User: My target is a DUF302 domain-containing protein: METINFTVNHIKVSSEKSFAQVTTAIESMVGKANNLIFQKLIDANASFTEVENAVKSMVGKHDLMIFTHLESGKVLSLCGKFKQAKLYIIGNPLIANQMFEEDPAVGLYVPLRLFVYDEYNGKTYITYDQPSSLLGRFENPKILRVAEMLDQKLQELVTMAVQ

My starting design is a 79-residue minibinder: MTPLQRRINRAIERIRDVARAAMNAYNRASDEGNGLTARGKRVKAATALFLAIMILLALHKLKRAVDEDVLRRTGIGPN

Modelled complex:
Amino acid sequence: METINFTVNHIKVSSEKSFAQVTTAIESMVGKANNLIFQKLIDANASFTEVENAVKSMVGKHDLMIFTHLESGKVLSLCGKFKQAKLYIIGNPLIANQMFEEDPAVGLYVPLRLFVYDEYNGKTYITYDQPSSLLGRFENPKILRVAEMLDQKLQELVTMAVQ
Amino acid sequence: MTPLQRRINRAIERIRDVARAAMNAYNRASDEGNGLTARGKRVKAATALFLAIMILLALHKLKRAVDEDVLRRTGIGPN
Repeated sequence: METINFTVNHIKVSSEKSFAQVTTAIESMVGKANNLIFQKLIDANASFTEVENAVKSMVGKHDLMIFTHLESGKVLSLCGKFKQAKLYIIGNPLIANQMFEEDPAVGLYVPLRLFVYDEYNGKTYITYDQPSSLLGRFENPKILRVAEMLDQKLQELVTMAVQ
Repeated sequence: MTPLQRRINRAIERIRDVARAAMNAYNRASDEGNGLTARGKRVKAATALFLAIMILLALHKLKRAVDEDVLRRTGIGPN
């Protein structure tokens, strides 16, 4: 058994916007994965280039797409801690592949997760773990460079979503 | 076709099957409605699909590199 200890930077950004305003902004800027397109590509045994082009057609402004989301809804608000929460499963398989080629253990850290929640204090929060702080543990310059690019994309997305 | 080329082709087929199963699981969960259980199943399926697509991209790049190397060494293409 091998244990590695490393430091992760947890990013938390607050907004005076409502939960609906913040989640709508995120969803307007990020693309949406289309399972019918992926199904056609897989059924046709599509080439790397065909898959690459399809991914590029589905990503949004920051080269990211939402694969799915999970809302906790009003049920958790009955517990009195927060009102609403939404987890986004978000990423780009082309970007992830650049890191995966260097080390398959990257698969533990992709796709990325972006978590939005609001509290009774009237504020909405967006949280995520900084990709470079997670993926820096591989001590691989190529992985780190891609992870730093992901840091920048998430920071831009989150900054625009809370404005 | 070399034994390595055959293994890569088999791996591609297996990952395509995984991706298809993930898409089918996503669709079945969507047909169950929008409750917490169905949403959880969709998260699992979408995560599996993402990873399957990522692995498939890696395998196709590997296949291209291996097929080109075999062609250079033997003059025999993959077909």

What does the site look like?

Advisor: The binder's first helix lies against target F38, Q39, I42 and D43. Its second crosses the target strand from F67 to E71, then runs past P93, N97 and F100 toward F48. The surface is largely hydrophobic, with polar residues mixed in. Every structure and outcome here is a computed prediction, with no lab measurement behind it. Each mutant is made from, and compared with, the best design so far, called the template.

User: Binder L51, in helix 2, rests on target V110. Does L51T do anything to binding at all?

Advisor: Not really, it's predicted to be neutral. Threonine keeps no steady contact with the target, which suggests the leucine's contact is dispensable. The starting design remains the template.

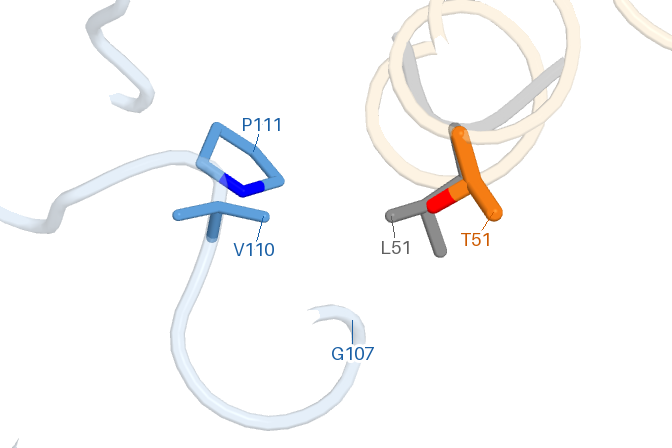
L51T is shown near target G107, V110 and P111, with the old side chain gray, the new one orange and target residues blue. Here and below, any dashes link polar atoms that lie close in one sampled model; the text follows the consensus of the predictions, so the two can differ.

User: In helix 2, L57 sits among target F48, V51, P93, L94 and N97, while A58 touches target F100 and hydrogen-bonds through its backbone to N97. Would ordering L57M with A58Y give me a better binder?

Advisor: No, the prediction is an equivalent binder, so the template stays. Methionine trades target P93 and N97 for E52, and tyrosine adds target E101 to the alanine's contacts. Either both changes matter little or they offset each other.

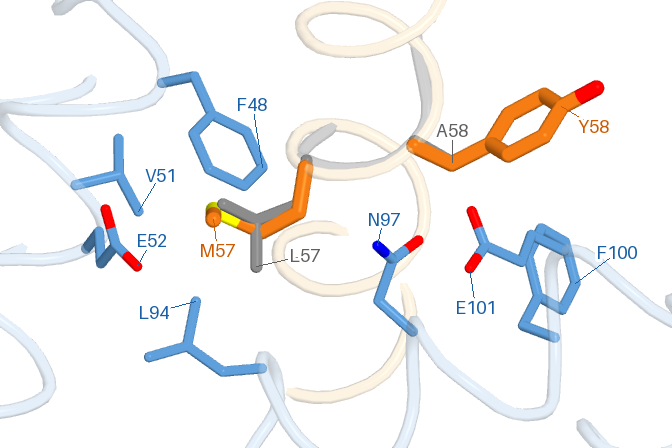
L57M and A58Y are shown with target F48, V51, E52, L94, N97, F100 and E101.

User: L56, in helix 2, only grazes target I42. Does L56W weaken or strengthen the binder's grip?

Advisor: Neither, the modelled grip is essentially unchanged. Tryptophan settles against target L41, I42 and V51, but covering more of this patch apparently adds little, and the mutation is not kept.

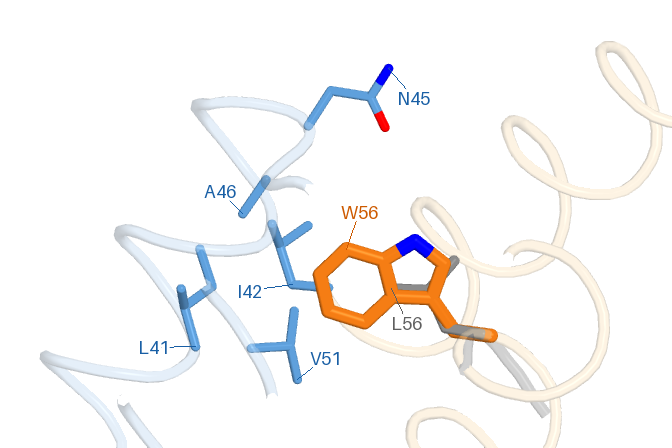
L56W is shown beside target L41, I42 and V51.

User: M54, in helix 2, lies against target A96, N97, F100 and V110, a turn from where binder A58 meets N97 and F100. What does M54W with A58L do to binding?

Advisor: It greatly weakens predicted binding. The mutant cannot be placed reliably on the target, so there are no new contacts to interpret. The rigid tryptophan may be too bulky for the methionine's space, but the leucine could share the blame.

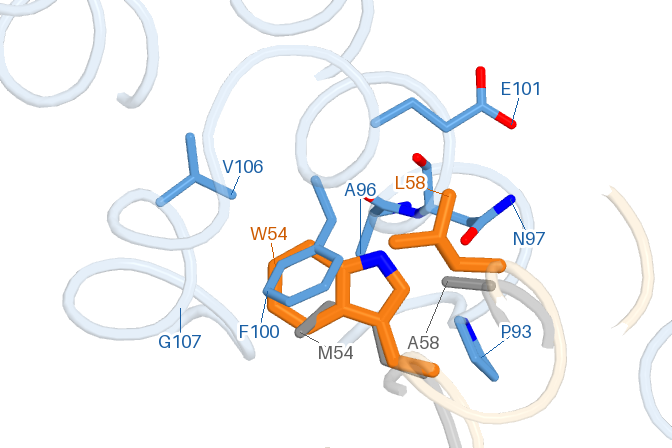
M54W and A58L are shown with target A96, N97, F100 and E101.

User: F50, in helix 2, is enclosed by target F67, G91, N92, P93, A96, V110 and P111. Does F50Y do anything to binding?

Advisor: Yes, it's predicted to weaken it. Tyrosine keeps those neighbours and hydrogen-bonds to the backbone of target N92, while binder T47 gains contact with target P111. Burying a hydroxyl in this snug, mostly nonpolar pocket probably costs more than the new bond repays.

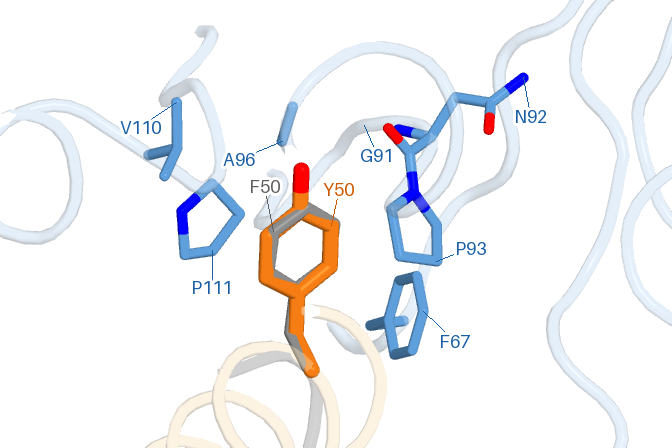
F50Y is shown among target F67, N92, P93, V110 and P111.

User: R16, in helix 1, touches target I42 and N45 and hydrogen-bonds to the backbones of I42 and D43. Would R16K give me a better binder if paired with M54G, which removes the side chain lying on target A96, N97, F100 and V110?

Advisor: No, an equivalent one is expected, and neither mutation is kept. Lysine stays on target I42 and hydrogen-bonds to N45, while glycine hardly reaches the target. Binder A19 loses target I42, binder V43 loses target L70, and binder A58 loses its hydrogen bond. However, binder T47 picks up target P111 and binder L51 gains target F100 and G107, so repacking may compensate.

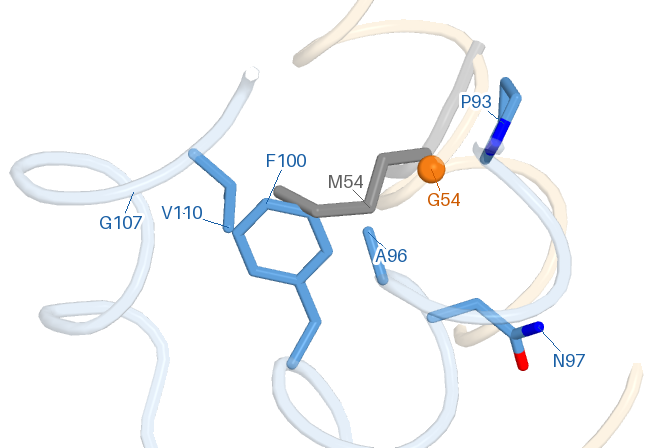
M54G is shown facing target P93, A96, N97, F100 and V110.

User: M23, in helix 1, leans on target F38, Q39 and I42. Can you tell me whether M23I weakens or strengthens the grip?

Advisor: It strengthens the predicted grip greatly, and this mutant becomes the template. Isoleucine keeps target F38 and Q39 but drops I42, so the contacts alone don't explain the gain. One possibility is that a compact, branched side chain fits here while giving up less freedom than flexible methionine.

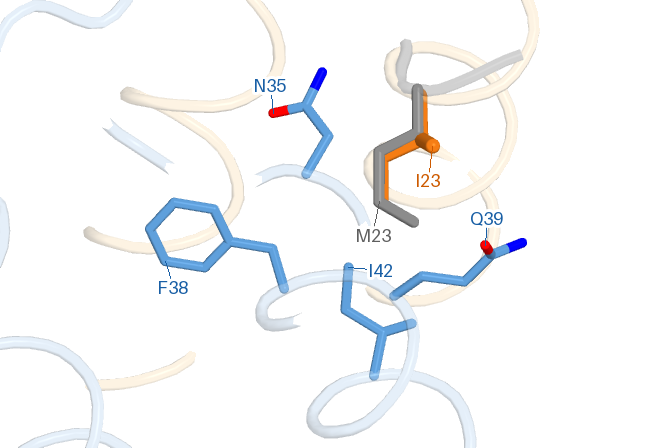
M23I is shown with target N35, F38, Q39 and I42.

User: In this template, binder R39 in helix 2 lies against target E71, forming a salt bridge and a hydrogen bond to its backbone. What does R39Q do to binding?

Advisor: It strengthens computed binding, so R39Q joins M23I in the template. Glutamine touches target L70 and E71 and hydrogen-bonds to both the backbone and side chain of E71, although binder Y26 loses its hydrogen bond to target T68. The shorter, neutral amide may match this strand's geometry well enough to outweigh the lost salt bridge.

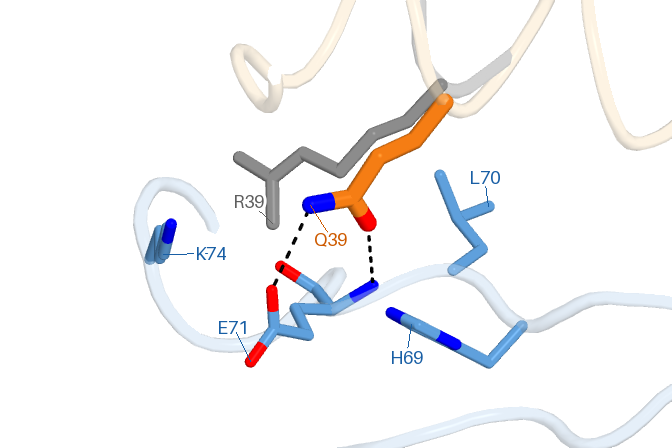
R39Q is shown alongside target H69, L70, E71 and K74.

User: Binder R42, in helix 2, just brushes target T68, and binder M54 still covers target A96, N97, F100 and V110. Does R42Y with M54V affect binding at all?

Advisor: Yes, it sharply weakens it in the prediction. Tyrosine rests on target T68, while valine gains target P93 and loses V110. Valine's branching may sit poorly in this helix, or the tyrosine may crowd the strand. Lost methionine contacts alone are a doubtful explanation, since the mutant carrying M54G holds steady.

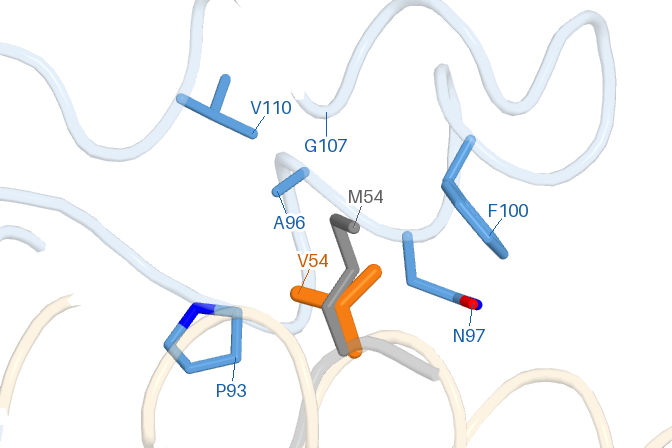
M54V is shown near target P93, A96, N97, F100 and V110.

User: Binder L51 touches target V110, and binder A58 meets target N97 and F100. Would ordering L51V with A58G improve on what I have now?

Advisor: No, it's modelled as equivalent, and the template stands. Valine only skims target V110 and glycine only skims target N97, which now accepts or donates a hydrogen bond with the backbone of binder M54. Neither original side chain appears essential.

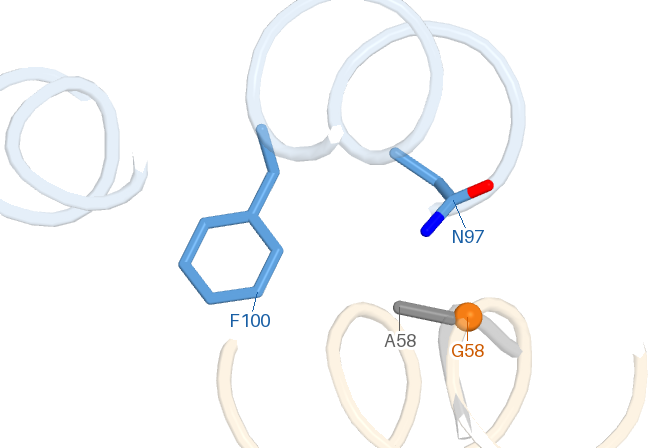
A58G is shown beside target N97 and F100.

User: Binder R16 hydrogen-bonds to the target backbone at I42 and D43, and binder Q39 bonds to target E71. Does R16Y with Q39Y weaken or strengthen the grip?

Advisor: It weakens the predicted grip. Binder Y16 touches target I42 and N45 and bonds to the backbone of target A46. Binder Y39 lies along target H69, L70 and E71 without hydrogen bonds. Elsewhere, binder Y26 regains its bond to target T68 and binder V43 meets target L70, but binder H60 loses a bond to target N45. Losing the glutamine's bonds is a plausible cause, though neither mutation is tested alone.

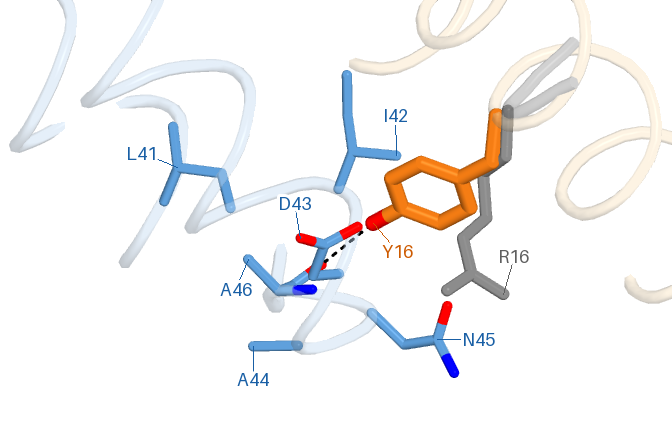
R16Y is shown with target I42, D43, N45 and A46.

User: R64, in helix 2, has no lasting contact with the target. What does R64D do to binding?

Advisor: Nothing notable; predicted binding holds steady. Aspartate merely grazes target F48, so this position is probably too peripheral for a charge reversal to matter. The template keeps arginine.

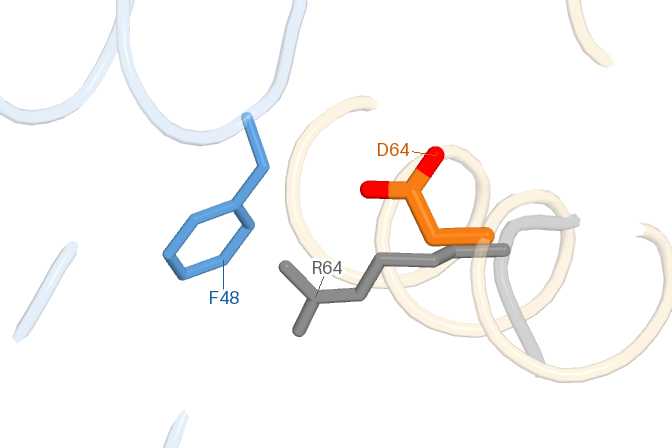
R64D is shown near target F48.

User: Binder F50 fills the pocket between target F67, P93 and V110, and binder L57 spans target F48, V51, P93, L94 and N97. Does F50L with L57T do anything to binding?

Advisor: Yes, it's predicted to weaken it severely. Leucine reaches only target F67 and P111, and threonine only target F48 and N97. Binder L51 and M54 both lose target V110, and binder H60 loses its bond to the backbone of target A46. The smaller side chains probably leave hydrophobic space unfilled, though their shares of the loss can't be separated.

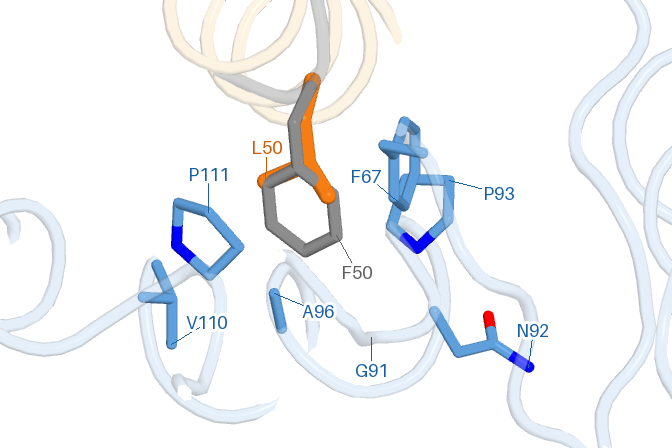
F50L is shown among target F67, P93, A96, V110 and P111.

User: Would F50V alone, replacing the ring in that same pocket, give me a better binder?

Advisor: No, a far worse one is predicted. Valine retains just target F67 and P111. Binder A46, L51 and I53 also lose target F67, V110 and P93 respectively, although L51 gains target G107. The phenyl ring seems both to fill the pocket and to seat the surrounding helix.

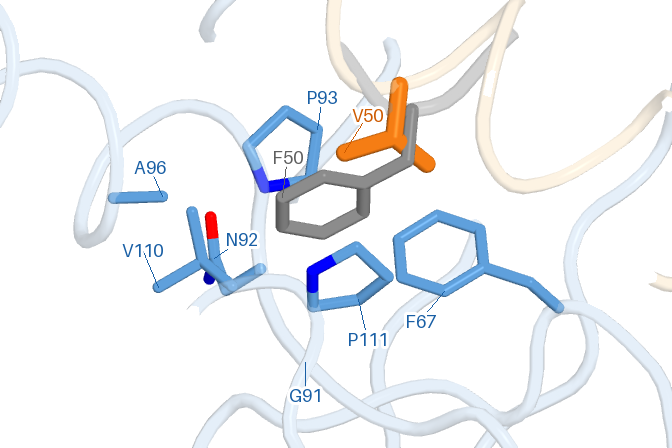
F50V is shown with target F67, G91, P93, V110 and P111.

User: Binder A58 touches target F100 and bonds through its backbone to target N97. Does A58Y by itself weaken or strengthen the grip?

Advisor: Neither, the computed grip is about the same, so alanine stays. Tyrosine preserves those contacts and adds target E101. A backbone bond needs no particular side chain, which may help explain the tolerance.

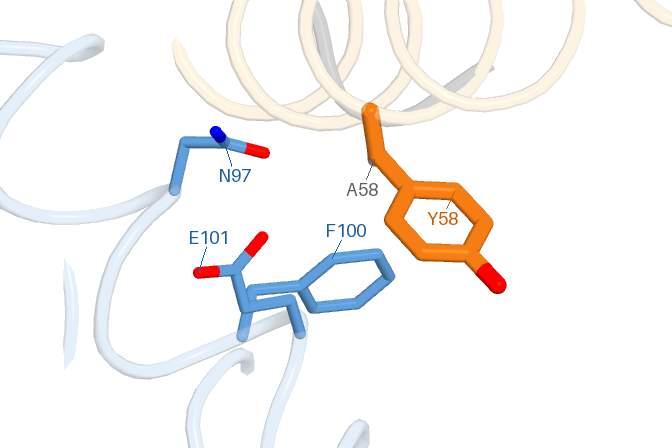
A58Y is shown beside target N97, F100 and E101.

User: Binder R16 still bonds to the target backbone at I42 and D43. H60, in helix 2, touches target F48 and hydrogen-bonds to target N45 and the backbone of target A46. What does R16H with H60L do to binding?

Advisor: It strengthens predicted binding, and both mutations enter the template. Binder H16 rests on target I42 and N45, binder L60 rests on target F48, and binder I23 now reaches target N35. The hydrogen bonds at both mutated positions are gone, perhaps at little cost because water competes for them. Leucine may suit the nonpolar ring of F48 better, but the gain belongs to the pair.

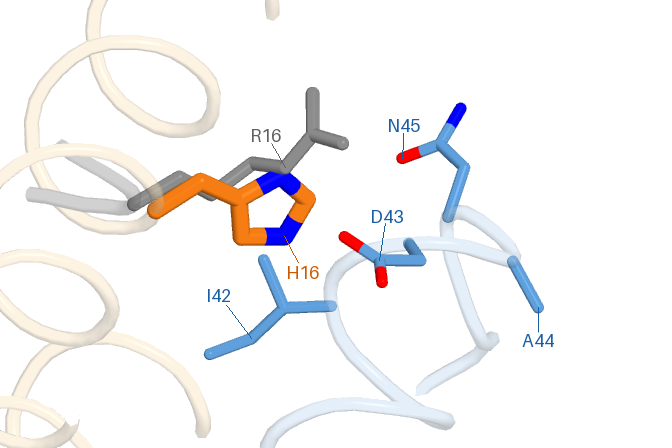
R16H is shown with target I42, D43, A44 and N45.

User: Which design comes out best overall?

Advisor: The one carrying R16H, M23I, R39Q and H60L. Its interface is confidently modelled, and it is predicted to bind far better than the start.

Its sequence is: MTPLQRRINRAIERIHDVARAAINAYNRASDEGNGLTAQGKRVKAATALFLAIMILLALLKLKRAVDEDVLRRTGIGPN

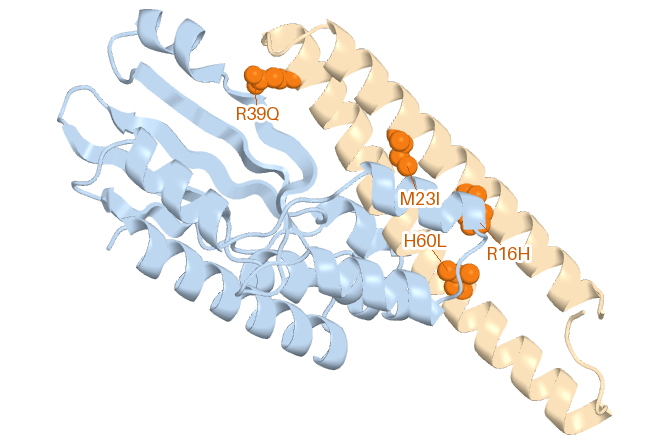
The whole final complex is shown with the target pale blue, the binder pale orange and side chains that differ from the start as orange spheres.

User: What does this target want from a binder?

Advisor: The predictions favor a hydrophobic helix face anchored by phenylalanine at binder position 50, in the pocket lined by target F67, P93, V110 and P111. Binder M54 and L57 extend that face, although neither is shown to be irreplaceable. Isoleucine is favored at 23, against target F38 and Q39, and glutamine at binder position 39, hydrogen-bonding to target E71. Histidine at 16 and leucine at 60 are favored together.

Extra aromatic contact at binder positions 56 or 58 brings no predicted benefit, and neither does trimming 51 or reversing the charge at 64. The predictions argue against shrinking F50 or adding a hydroxyl to it, and against the pairs M54W with A58L, R42Y with M54V, R16Y with Q39Y, and F50L with L57T.